# A nanobody at a polar site on a Romboutsia DUF1540 protein

A surface rich in asparagine, serine and exposed backbone is already well served by water. A binder must replace the hydrogen bonds it displaces, with good geometry, while making use of the few nonpolar side chains available. That is the problem posed by this site on a DUF1540 domain-containing protein from Romboutsia, and the binder here is a nanobody (VHH).

Target sequence: MNGNLICLASTCFYNKCSNCYANGINISGSIASNTNGTHCLTFEDRKNATLTNSTSNEDYAKTYNIACQAKGCKHNDGGSCVALSVQINNENQSCETFCPR

Starting nanobody sequence: EVQLVESGGGVVQPGGSLRLSCAASGFTFSTYPMYWYRQAAGIERELIASINAKGSASYVDSVKGRFTISRDNSENTMYLQMNSLRAEDTGLYYCAKYRSGPNYYIYYDLLKLPVWGQGTLVTVSS

The predicted pose of the binder on its target:
């Protein structure tokens, strides 16, 4: 399933016009019961990018490029995300699309 | 270099309380979630609590209502207040920050290997 990944975290090095130019994202939250317990582990503050030798892809990531640890989310299918659209918020780089089982 | 130093462990009786601290350096503490793990003898480390950058917390059922995770971003320090301690809470307690970066397949190997502190020992016995 090829769904939309929208990232509102404008401070992230990989963010360009709400698209994510990393190879994909990894969402933490193995004990999460809501959005706030999740976090995009791929996030990297633009201020730190040169210190870590980070580089962007030429294409942006889709929902099938999500690896997700949040087993409490109904969209999590064996560590993959089957949601039709995913939004990562700006506040804490958390998954707003999280839906408890 | 990321460094995490846990402190505050000790020996307490059942029903007692301890407050653990995790001093962090080498990264922008205020923008990252932080985690507490524990490890009893002969068992894999288990995640027990997490706190996001804004202070919102998540807990496993076995500690919910008894433990409180918090953070002071101005002091680069995370805390774990442990109340109503039980014998099964005995173990080595670690604070953790997950490594971050862009590469999907590398992250599958690294997701189980957070950056750890040295751990602080909590013993609950009479």
């Amino acid at each position: 399933m090829n769904g939309n990944l929208i990232c509102l975290a404008s401070t992230c090095f990989y963010n360009k016009c709400s698209n994510c130019y990393a190879n994909g994202i990894n969402i933490s939250g193995s004990i999460a019961s809501n959005t706030n317990g999740t976090h995009c582990l791929t996030f990297e503050d633009r201020k730190n990018a040169t210190l870590t030798n980070s580089t962007s892809n030429e294409d942006y990531a889709k929902t099938y490029n999500i690896a997700c640890q949040a087993k409490g989310c109904k969209h999590n299918d064996g560590g993959s995300c089957v949601a039709l659209s995913v939004q990562i918020n700006n506040e804490n780089q958390s998954c707003e699309t999280f839906c408890p089982r | 270099e990321v460094q995490l130093v846990e402190s505050g462990g000790g020996v307490v009786q059942p029903g007692g309380s301890l407050r653990l601290s995790c001093a962090a350096s080498g990264f922008t503490f205020s923008t990252y979630p932080m985690y507490w793990y524990r490890q009893a003898a002969g068992i894999e480390r288990e995640l027990i609590a997490s706190i996001n950058a804004k202070g919102s917390a998540s807990y496993v059922d076995s500690v919910k209502g008894r433990f409180t995770i918090s953070r002071d971003n101005s002091e680069n320090t995370m805390y774990l207040q442990m109340n109503s301690l039980r014998a099964e809470d005995t173990g080595l307690y670690y604070c953790a920050k997950y490594r971050s970066g862009p590469n999907y397949y590398i992250y599958y190997d690294l997701l189980k290997l957070p950056v750890w502190g040295q751990g602080t020992l909590v013993t609950v016995s009479s």

All structures and binding effects here are a prediction model's plausible guesses, not measurements. Numbering runs sequentially along each chain and follows no antibody scheme. Each mutant is made from, and compared with, the best design so far, called the template.

In the starting model, binder Leu47, Ser58 and Val60 gather around target Ile31. In the binder's first recognition loop, CDR1, Pro33 rests against target His39 and Tyr35 hydrogen-bonds to target Ser28. CDR2 reaches target Asn36 and Asn92, while CDR3 lies across target Tyr14, Asn26 and Leu41.

## The rim of the interface

The p.Thr31Tyr/p.Leu113Gly mutant shows greatly reduced predicted binding. Binder Thr31 in CDR1 only grazes target His39 and Gln93, and binder Leu113 in CDR3 has no lasting contact. The mutant cannot be placed reliably on the target, and such light contacts do not explain the loss, though a change in loop shape might.

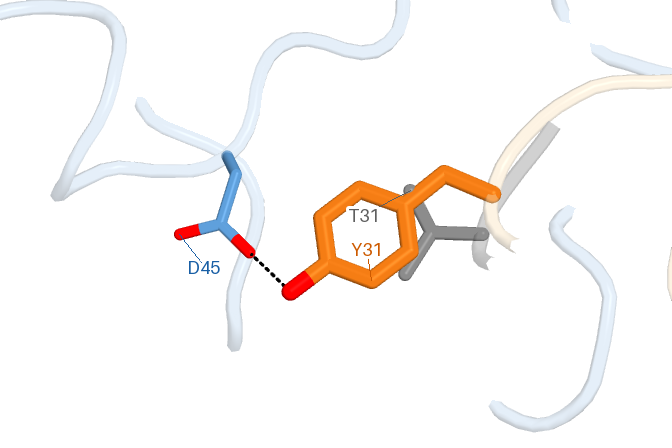
The p.Thr31Tyr mutation near target Asp45, with the old side chain gray, the new one orange and the target residue blue. Throughout, dashed lines are the polar contacts of just the one model drawn; the discussion ignores those that don't recur across predictions.

For binding to the target, p.Tyr59His/p.Tyr107Ala is predicted to be detrimental. In the template, Tyr59 of CDR2 brushes target Ile31 and Tyr107 of CDR3 lies against target Asn26. The mutant has no dependable modelled position. Alanine cannot cover an amide as an aromatic ring can, which is a plausible cost, but the histidine may contribute too.

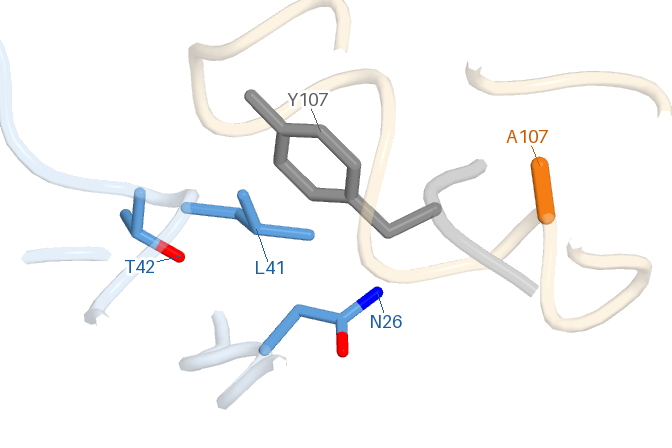
The p.Tyr107Ala mutation with target Asn26, Leu41 and Thr42.

If p.Arg99Ile/p.Tyr108Pro is made, binding is expected to be poorer. Both positions are in CDR3, where Arg99 just reaches target Leu41 and Tyr108 has no consistent partner. No convincing complex emerges. With so little direct contact at stake, the lost charge or proline's backbone restriction may be acting on the loop itself.

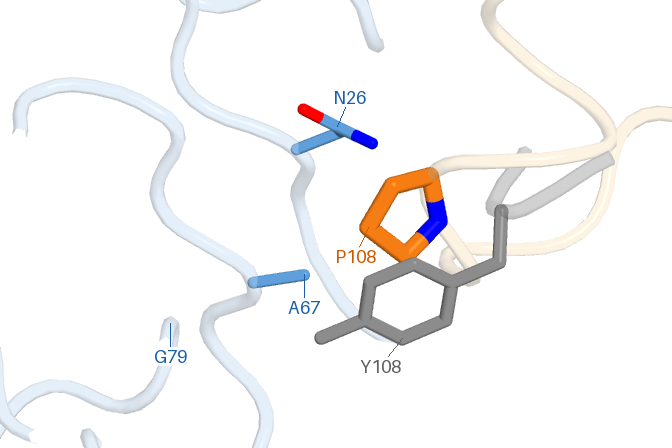
The p.Tyr108Pro mutation with target Asn26, Ala67 and Gly79.

Modelled with the target, p.Tyr32Arg/p.Ser56Thr seems a much weaker binder. In the template, Tyr32 of CDR1 skims target Phe43 and Asp45, while Ser56 of CDR2 sits against target Asn36 and hydrogen-bonds to it. Threonine's extra methyl could crowd that contact, or arginine could unsettle CDR1, but the mutant's placement is too uncertain to tell. The starting design remains the template.

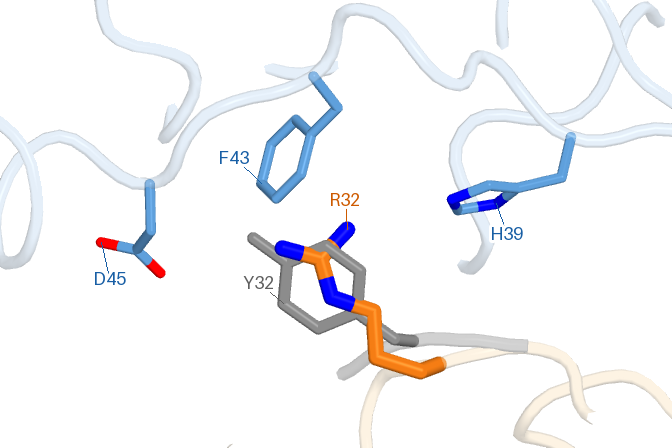
The p.Tyr32Arg mutation with target His39, Phe43 and Asp45.

## CDR2 and CDR3 against the target's loops

What p.Lys54Gly/p.Pro102Gly does to predicted binding is improve it. In CDR2, Gly54 gives up the lysine's packing against target Glu91 and Asn92 but keeps the backbone hydrogen bond to the latter. In CDR3, Pro102 leans on target Tyr14, whereas Gly102 hydrogen-bonds to it through the backbone.

The binder shifts, and its Tyr98 leaves target Ser28. Glycine allows more backbone conformations and, unlike proline, has an amide hydrogen, so the loops may settle more easily. Neither mutation can be credited separately, and both enter the template.

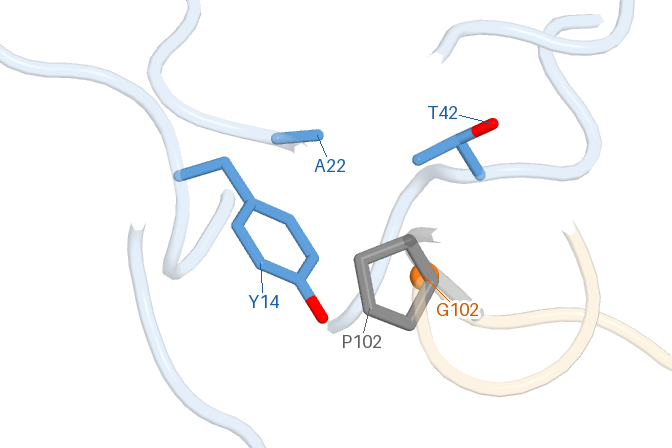
The p.Pro102Gly mutation with target Tyr14, Ala22 and Thr42.

Predicted affinity after p.Asp109Asn is reduced. Binder Asp109 in CDR3 has no persistent contact, and the asparagine only grazes target Ala67, so contacts leave the result unexplained. Because the shape hardly changes, the carboxylate may matter to the loop's conformation or to longer-range electrostatics.

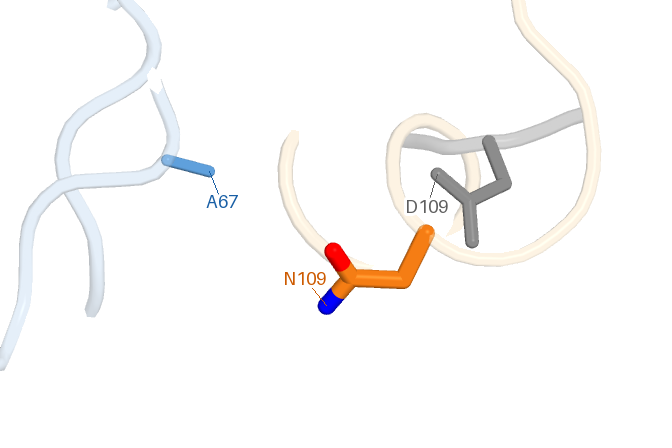
The p.Asp109Asn mutation with target Ala67.

The p.Ser58Asp/p.Asp109Asn mutant shows reduced binding in the model. In CDR2, Ser58 touches target Ile31, while Asp58 also reaches target Ala32 and hydrogen-bonds to target Ser33. Binder Val60 loses target Ile31, and binder Asn109 makes no regular contact. Since p.Asp109Asn is unfavorable alone, it may account for the decline.

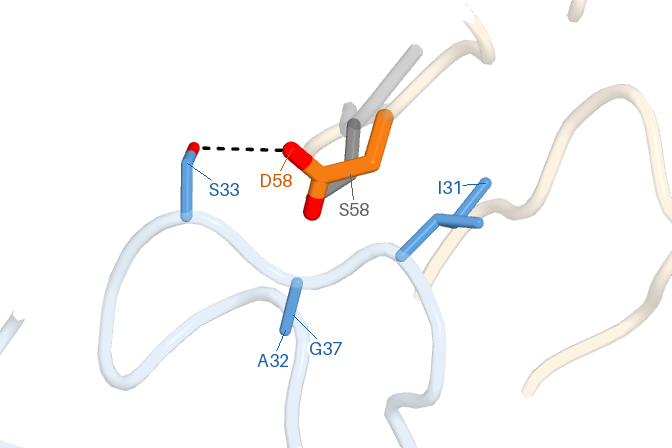
The p.Ser58Asp mutation with target Ile31, Ala32, Ser33 and Gly37.

For predicted binding, p.Ser58Asp/p.Lys112Glu is about neutral, and the template stays as it is. Binder Asp58 meets target Ile31 and Ala32 and hydrogen-bonds to both the backbone and side chain of target Ser33. In CDR3, Glu112 loses the lysine's faint touch on target Asn26. Binder Tyr98 regains target Ser28, but binder Ser56 loses its hydrogen bond to target Asn36 and binder Val60 leaves target Ile31. Gains and losses may cancel.

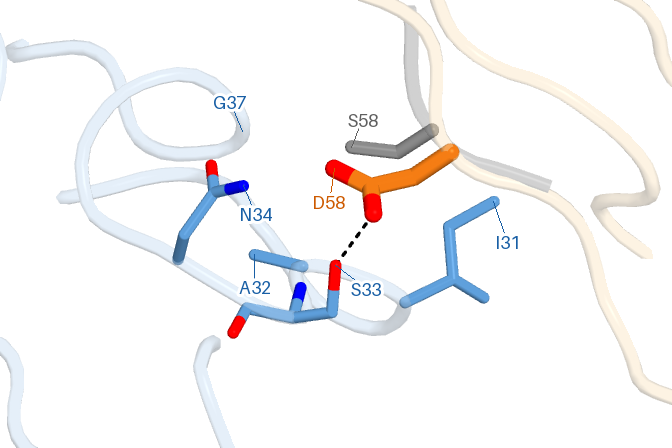
The p.Ser58Asp mutation with target Ile31, Ala32, Ser33, Asn34 and Gly37.

If p.Ser58Asp/p.Tyr105Pro is made, binding is expected to be better. Binder Asp58 again lies against target Ile31 and Ala32 and bonds to target Ser33, whose backbone amide and hydroxyl are natural donors for a carboxylate. In CDR3, Tyr105 loosely skirts target Asn23 through Asn26, whereas Pro105 only brushes target Asn23.

The proline's neighbors gain hydrogen bonds: the binder's Gly102 backbone to target Glu44, and its Asn103 side chain and Tyr104 backbone to target Asn23. Proline may hold the loop in a shape that presents these groups, although it is not tested alone. Both mutations join the template.

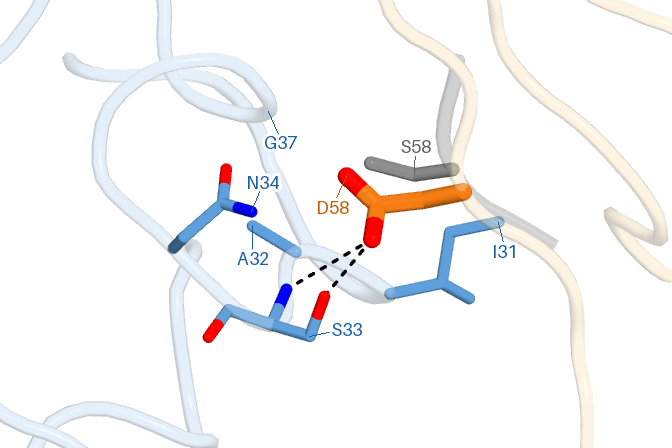
The p.Ser58Asp mutation beside target Ile31 through Asn34 and Gly37.

In the modelled complex, p.Asp58Pro/p.Lys112Gln seems a far weaker binder. Binder Pro58 contacts target Ile31 and Gly37 but has no carboxylate to offer target Ser33. Binder position 112 merely trades a light touch on target Gln69 for others on Asn26 and Leu41. The binder's Gly102 gains a backbone bond to target Tyr14, but its Ser100 leaves target Leu41 and its Asn103 exchanges hydrogen bonding with target Asn23 for simple packing. Lost polar pairing in both loops is a plausible cause.

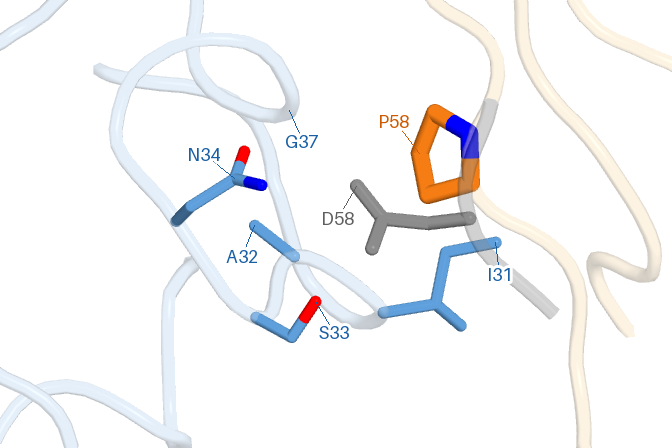
The p.Asp58Pro mutation with target Ile31, Ala32, Ser33 and Gly37.

## The CDR3 backbone and the patch around target Ile31

What p.Gly101His/p.Tyr104Phe does to computed binding is reduce it sharply. In the template, Gly101 pairs backbone to backbone with target Leu41, and the Tyr104 backbone bonds to target Asn23. Both replacements make only glancing contacts. Binder Ser100 and Gly102 also lose target Leu41 and Glu44, respectively, although binder Leu110 gains target Gln69. Side-chain changes that break backbone bonds suggest a displaced loop.

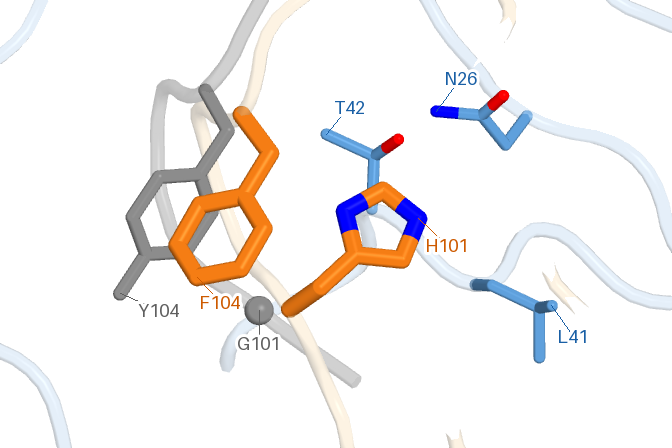
The p.Gly101His/p.Tyr104Phe mutations with target Asn26, Leu41 and Thr42, the old binder laid onto the new pose.

Predicted affinity after p.Ser50Ile/p.Lys112Gly is greatly reduced. Binder Ser50 in CDR2 only grazes target Ile31, as binder Lys112 does target Gln69, and the mutant finds no trustworthy position. A branched isoleucine might crowd this patch, or glycine might loosen CDR3, but the pair cannot distinguish these ideas.

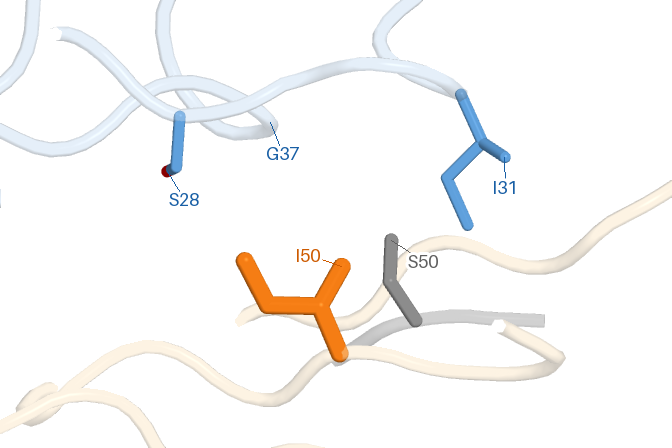
The p.Ser50Ile mutation with target Ser28, Ile31 and Gly37.

The p.Gly101Tyr/p.Pro105Gly mutant shows much weaker predicted binding. Binder Tyr101 loses the backbone pairing with target Leu41 and finds no stable substitute. Binder Gly105 adds a backbone hydrogen bond to target Asn26, yet binder Ser100 leaves target Leu41, and the bonds from binder Gly102 to target Glu44 and from the binder's Asn103 side chain to target Asn23 disappear. Adding a bulky ring while removing proline's restraint probably rearranges the loop.

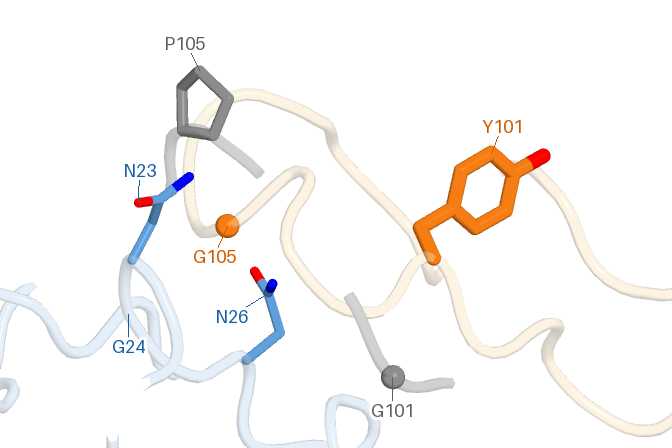
The p.Gly101Tyr/p.Pro105Gly mutations with target Asn23, Gly24 and Asn26, the old binder laid onto the new pose.

For binding, p.Tyr35Ser/p.Asp58Asn is predicted to be strongly detrimental. No reliable complex is available to inspect. Serine is probably too short to reproduce the bond from binder Tyr35 to target Ser28, and a neutral amide at binder position 58 should accept hydrogen bonds from target Ser33 less strongly than a carboxylate. Either change could be responsible.

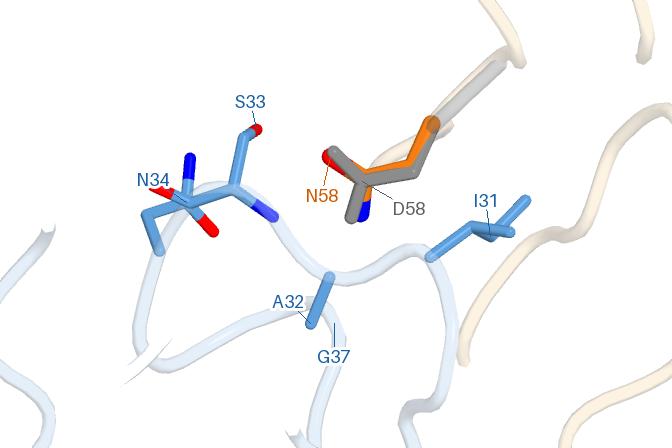
The p.Asp58Asn mutation with target Ile31, Ala32, Ser33 and Asn34, the mutant laid onto the earlier design's pose.

## CDR3 from base to tip

If p.Pro114Leu is made, binding is expected to be better. Neither residue at this position near the base of CDR3 holds a contact with the target, so the effect appears indirect, perhaps through release of proline's backbone constraint. Binder Leu110 now settles against target Asn26 and Leu41, and binder Asn103 against target Asn23.

In exchange, binder Ser100 leaves target Leu41, binder Gly102 loses its bond to target Glu44, and binder Gly101 switches backbone partner from target Leu41 to Phe43. The mutation is carried into the template.

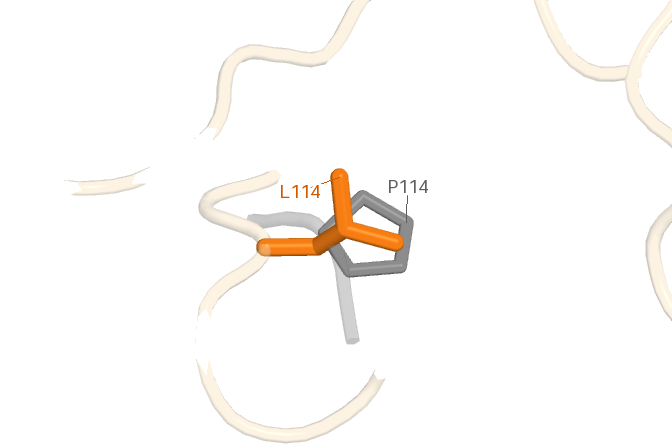
The p.Pro114Leu mutation, with no target residue close enough to be drawn.

Modelled with the target, p.Gly101Met seems no different as a binder, and it is not kept. The backbone bond to target Phe43 gives way to methionine packing against target Asn26 and Leu41, apparently an even trade. Glycine is thus not essential here. A flexible chain may fit where rings do not, though the histidine and tyrosine mutants have a different template and a second mutation each.

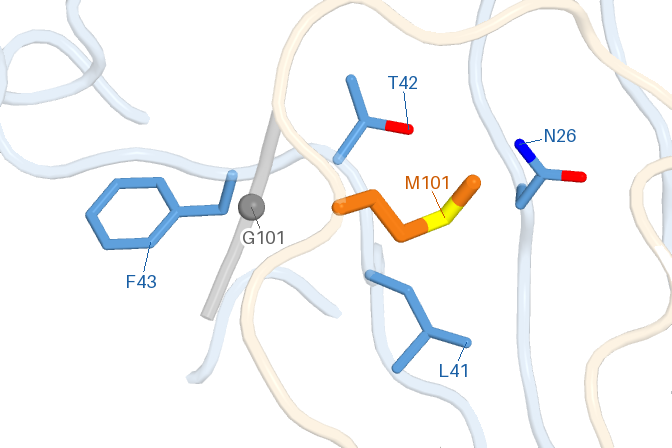
The p.Gly101Met mutation with target Asn26, Leu41, Thr42 and Phe43.

What p.Asp58His/p.Leu110Ser does to predicted binding is reduce it severely. It removes both the carboxylate that engages target Ser33 and the leucine that covers target Asn26, Leu41 and Gln69, and the model no longer places the binder with confidence. Histidine is a poor mimic of aspartate and serine offers little nonpolar surface, so separate anchors may be weakened together.

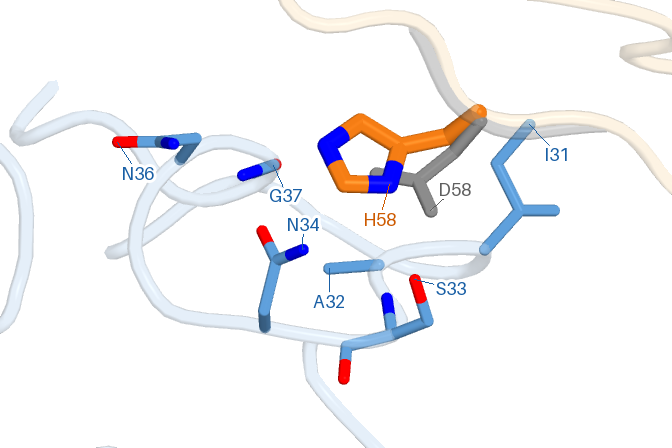
The p.Asp58His mutation with target Ile31, Ala32, Ser33 and Asn36, the mutant laid onto the earlier design's pose.

Computed affinity after p.Asn103Leu/p.Leu110Thr is reduced. Binder Asn103 nestles against target Tyr14, Ala22 and Asn23. Its backbone bonds to target Tyr14 and Asn23, and its side chain to target Asn23, Thr55 and Asn57. Leucine is similar in size and touches target Tyr14, Ala22 and Asn53, but that network vanishes.

Binder Thr110 keeps target Leu41 and hydrogen-bonds to target Gln69 while losing Asn26, and binder Ile106 gains target Ala67. The missing amide is a likely cost, although the threonine may share responsibility.

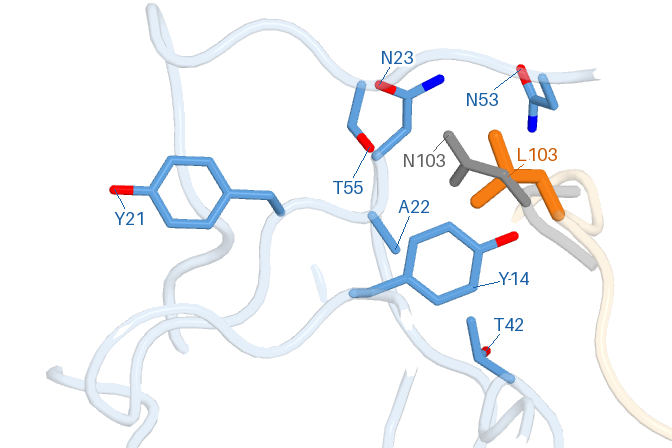
The p.Asn103Leu mutation with target Tyr14, Ala22, Asn23, Asn53 and Thr55.

The p.Ser50Ile/p.Asn103Gln mutant shows greatly reduced predicted binding. Binder Gln103 preserves the asparagine's packing, but its hydrogen bonding shrinks to the backbone of target Asn23, suggesting that the extra methylene misplaces the amide. Binder Ile50 and Val60 now press on target Ile31 while binder Asp58 loses it, and binder Gly101 loses its bond to target Phe43. Both mutants containing p.Ser50Ile fare very poorly, which casts suspicion on it without isolating it.

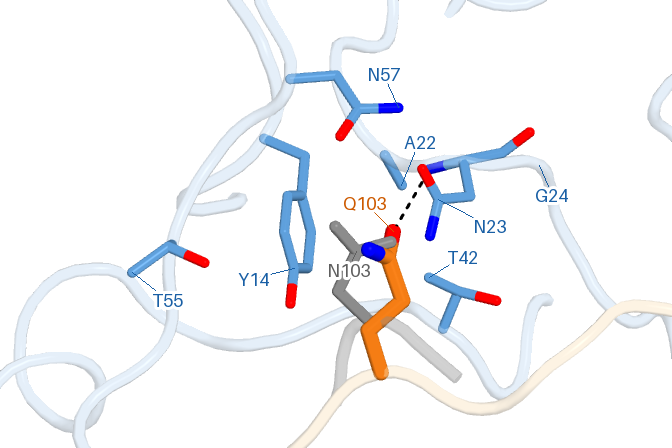
The p.Asn103Gln mutation with target Tyr14, Ala22, Asn23, Thr55 and Asn57.

## The whole interface

The best design overall is p.Lys54Gly/p.Ser58Asp/p.Pro102Gly/p.Tyr105Pro/p.Pro114Leu. It is predicted to bind far better than the starting nanobody, with moderate confidence in the modelled interface.

Final sequence: EVQLVESGGGVVQPGGSLRLSCAASGFTFSTYPMYWYRQAAGIERELIASINAGGSADYVDSVKGRFTISRDNSENTMYLQMNSLRAEDTGLYYCAKYRSGGNYPIYYDLLKLLVWGQGTLVTVSS

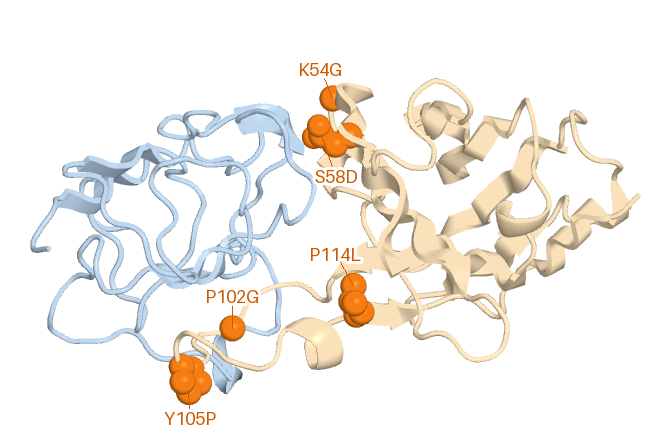
The final complex, with the target pale blue, the binder pale orange and the side chains that differ from the start as orange spheres.

The predictions favor short, accurately placed polar side chains on the binder: aspartate at 58 facing target Ser33, and asparagine at 103 among target Tyr14, Asn23, Thr55 and Asn57. Binder Tyr35, Asn52 and Tyr107 add hydrogen bonds to target Ser28, Asn36 and Ser80, respectively. Nonpolar surface completes the fit, with binder Leu47 on target Ile31, binder Tyr98 and Leu110 on target Leu41, and binder Ile106 on target Gly24 and Asn65.

They also favor loops that can present their backbone to the target, here with glycine at binder positions 54 and 102, proline at 105 and leucine at 114. Binder Asp109 is best retained despite its lack of contacts.

The predictions disfavor mutants with rings at binder position 101, isoleucine at 50, or replacements for Asp58, Asn103 or Leu110, although these warnings all rest on paired mutations. On this target, added packing is seldom predicted to repay the loss of well-placed hydrogen bonds.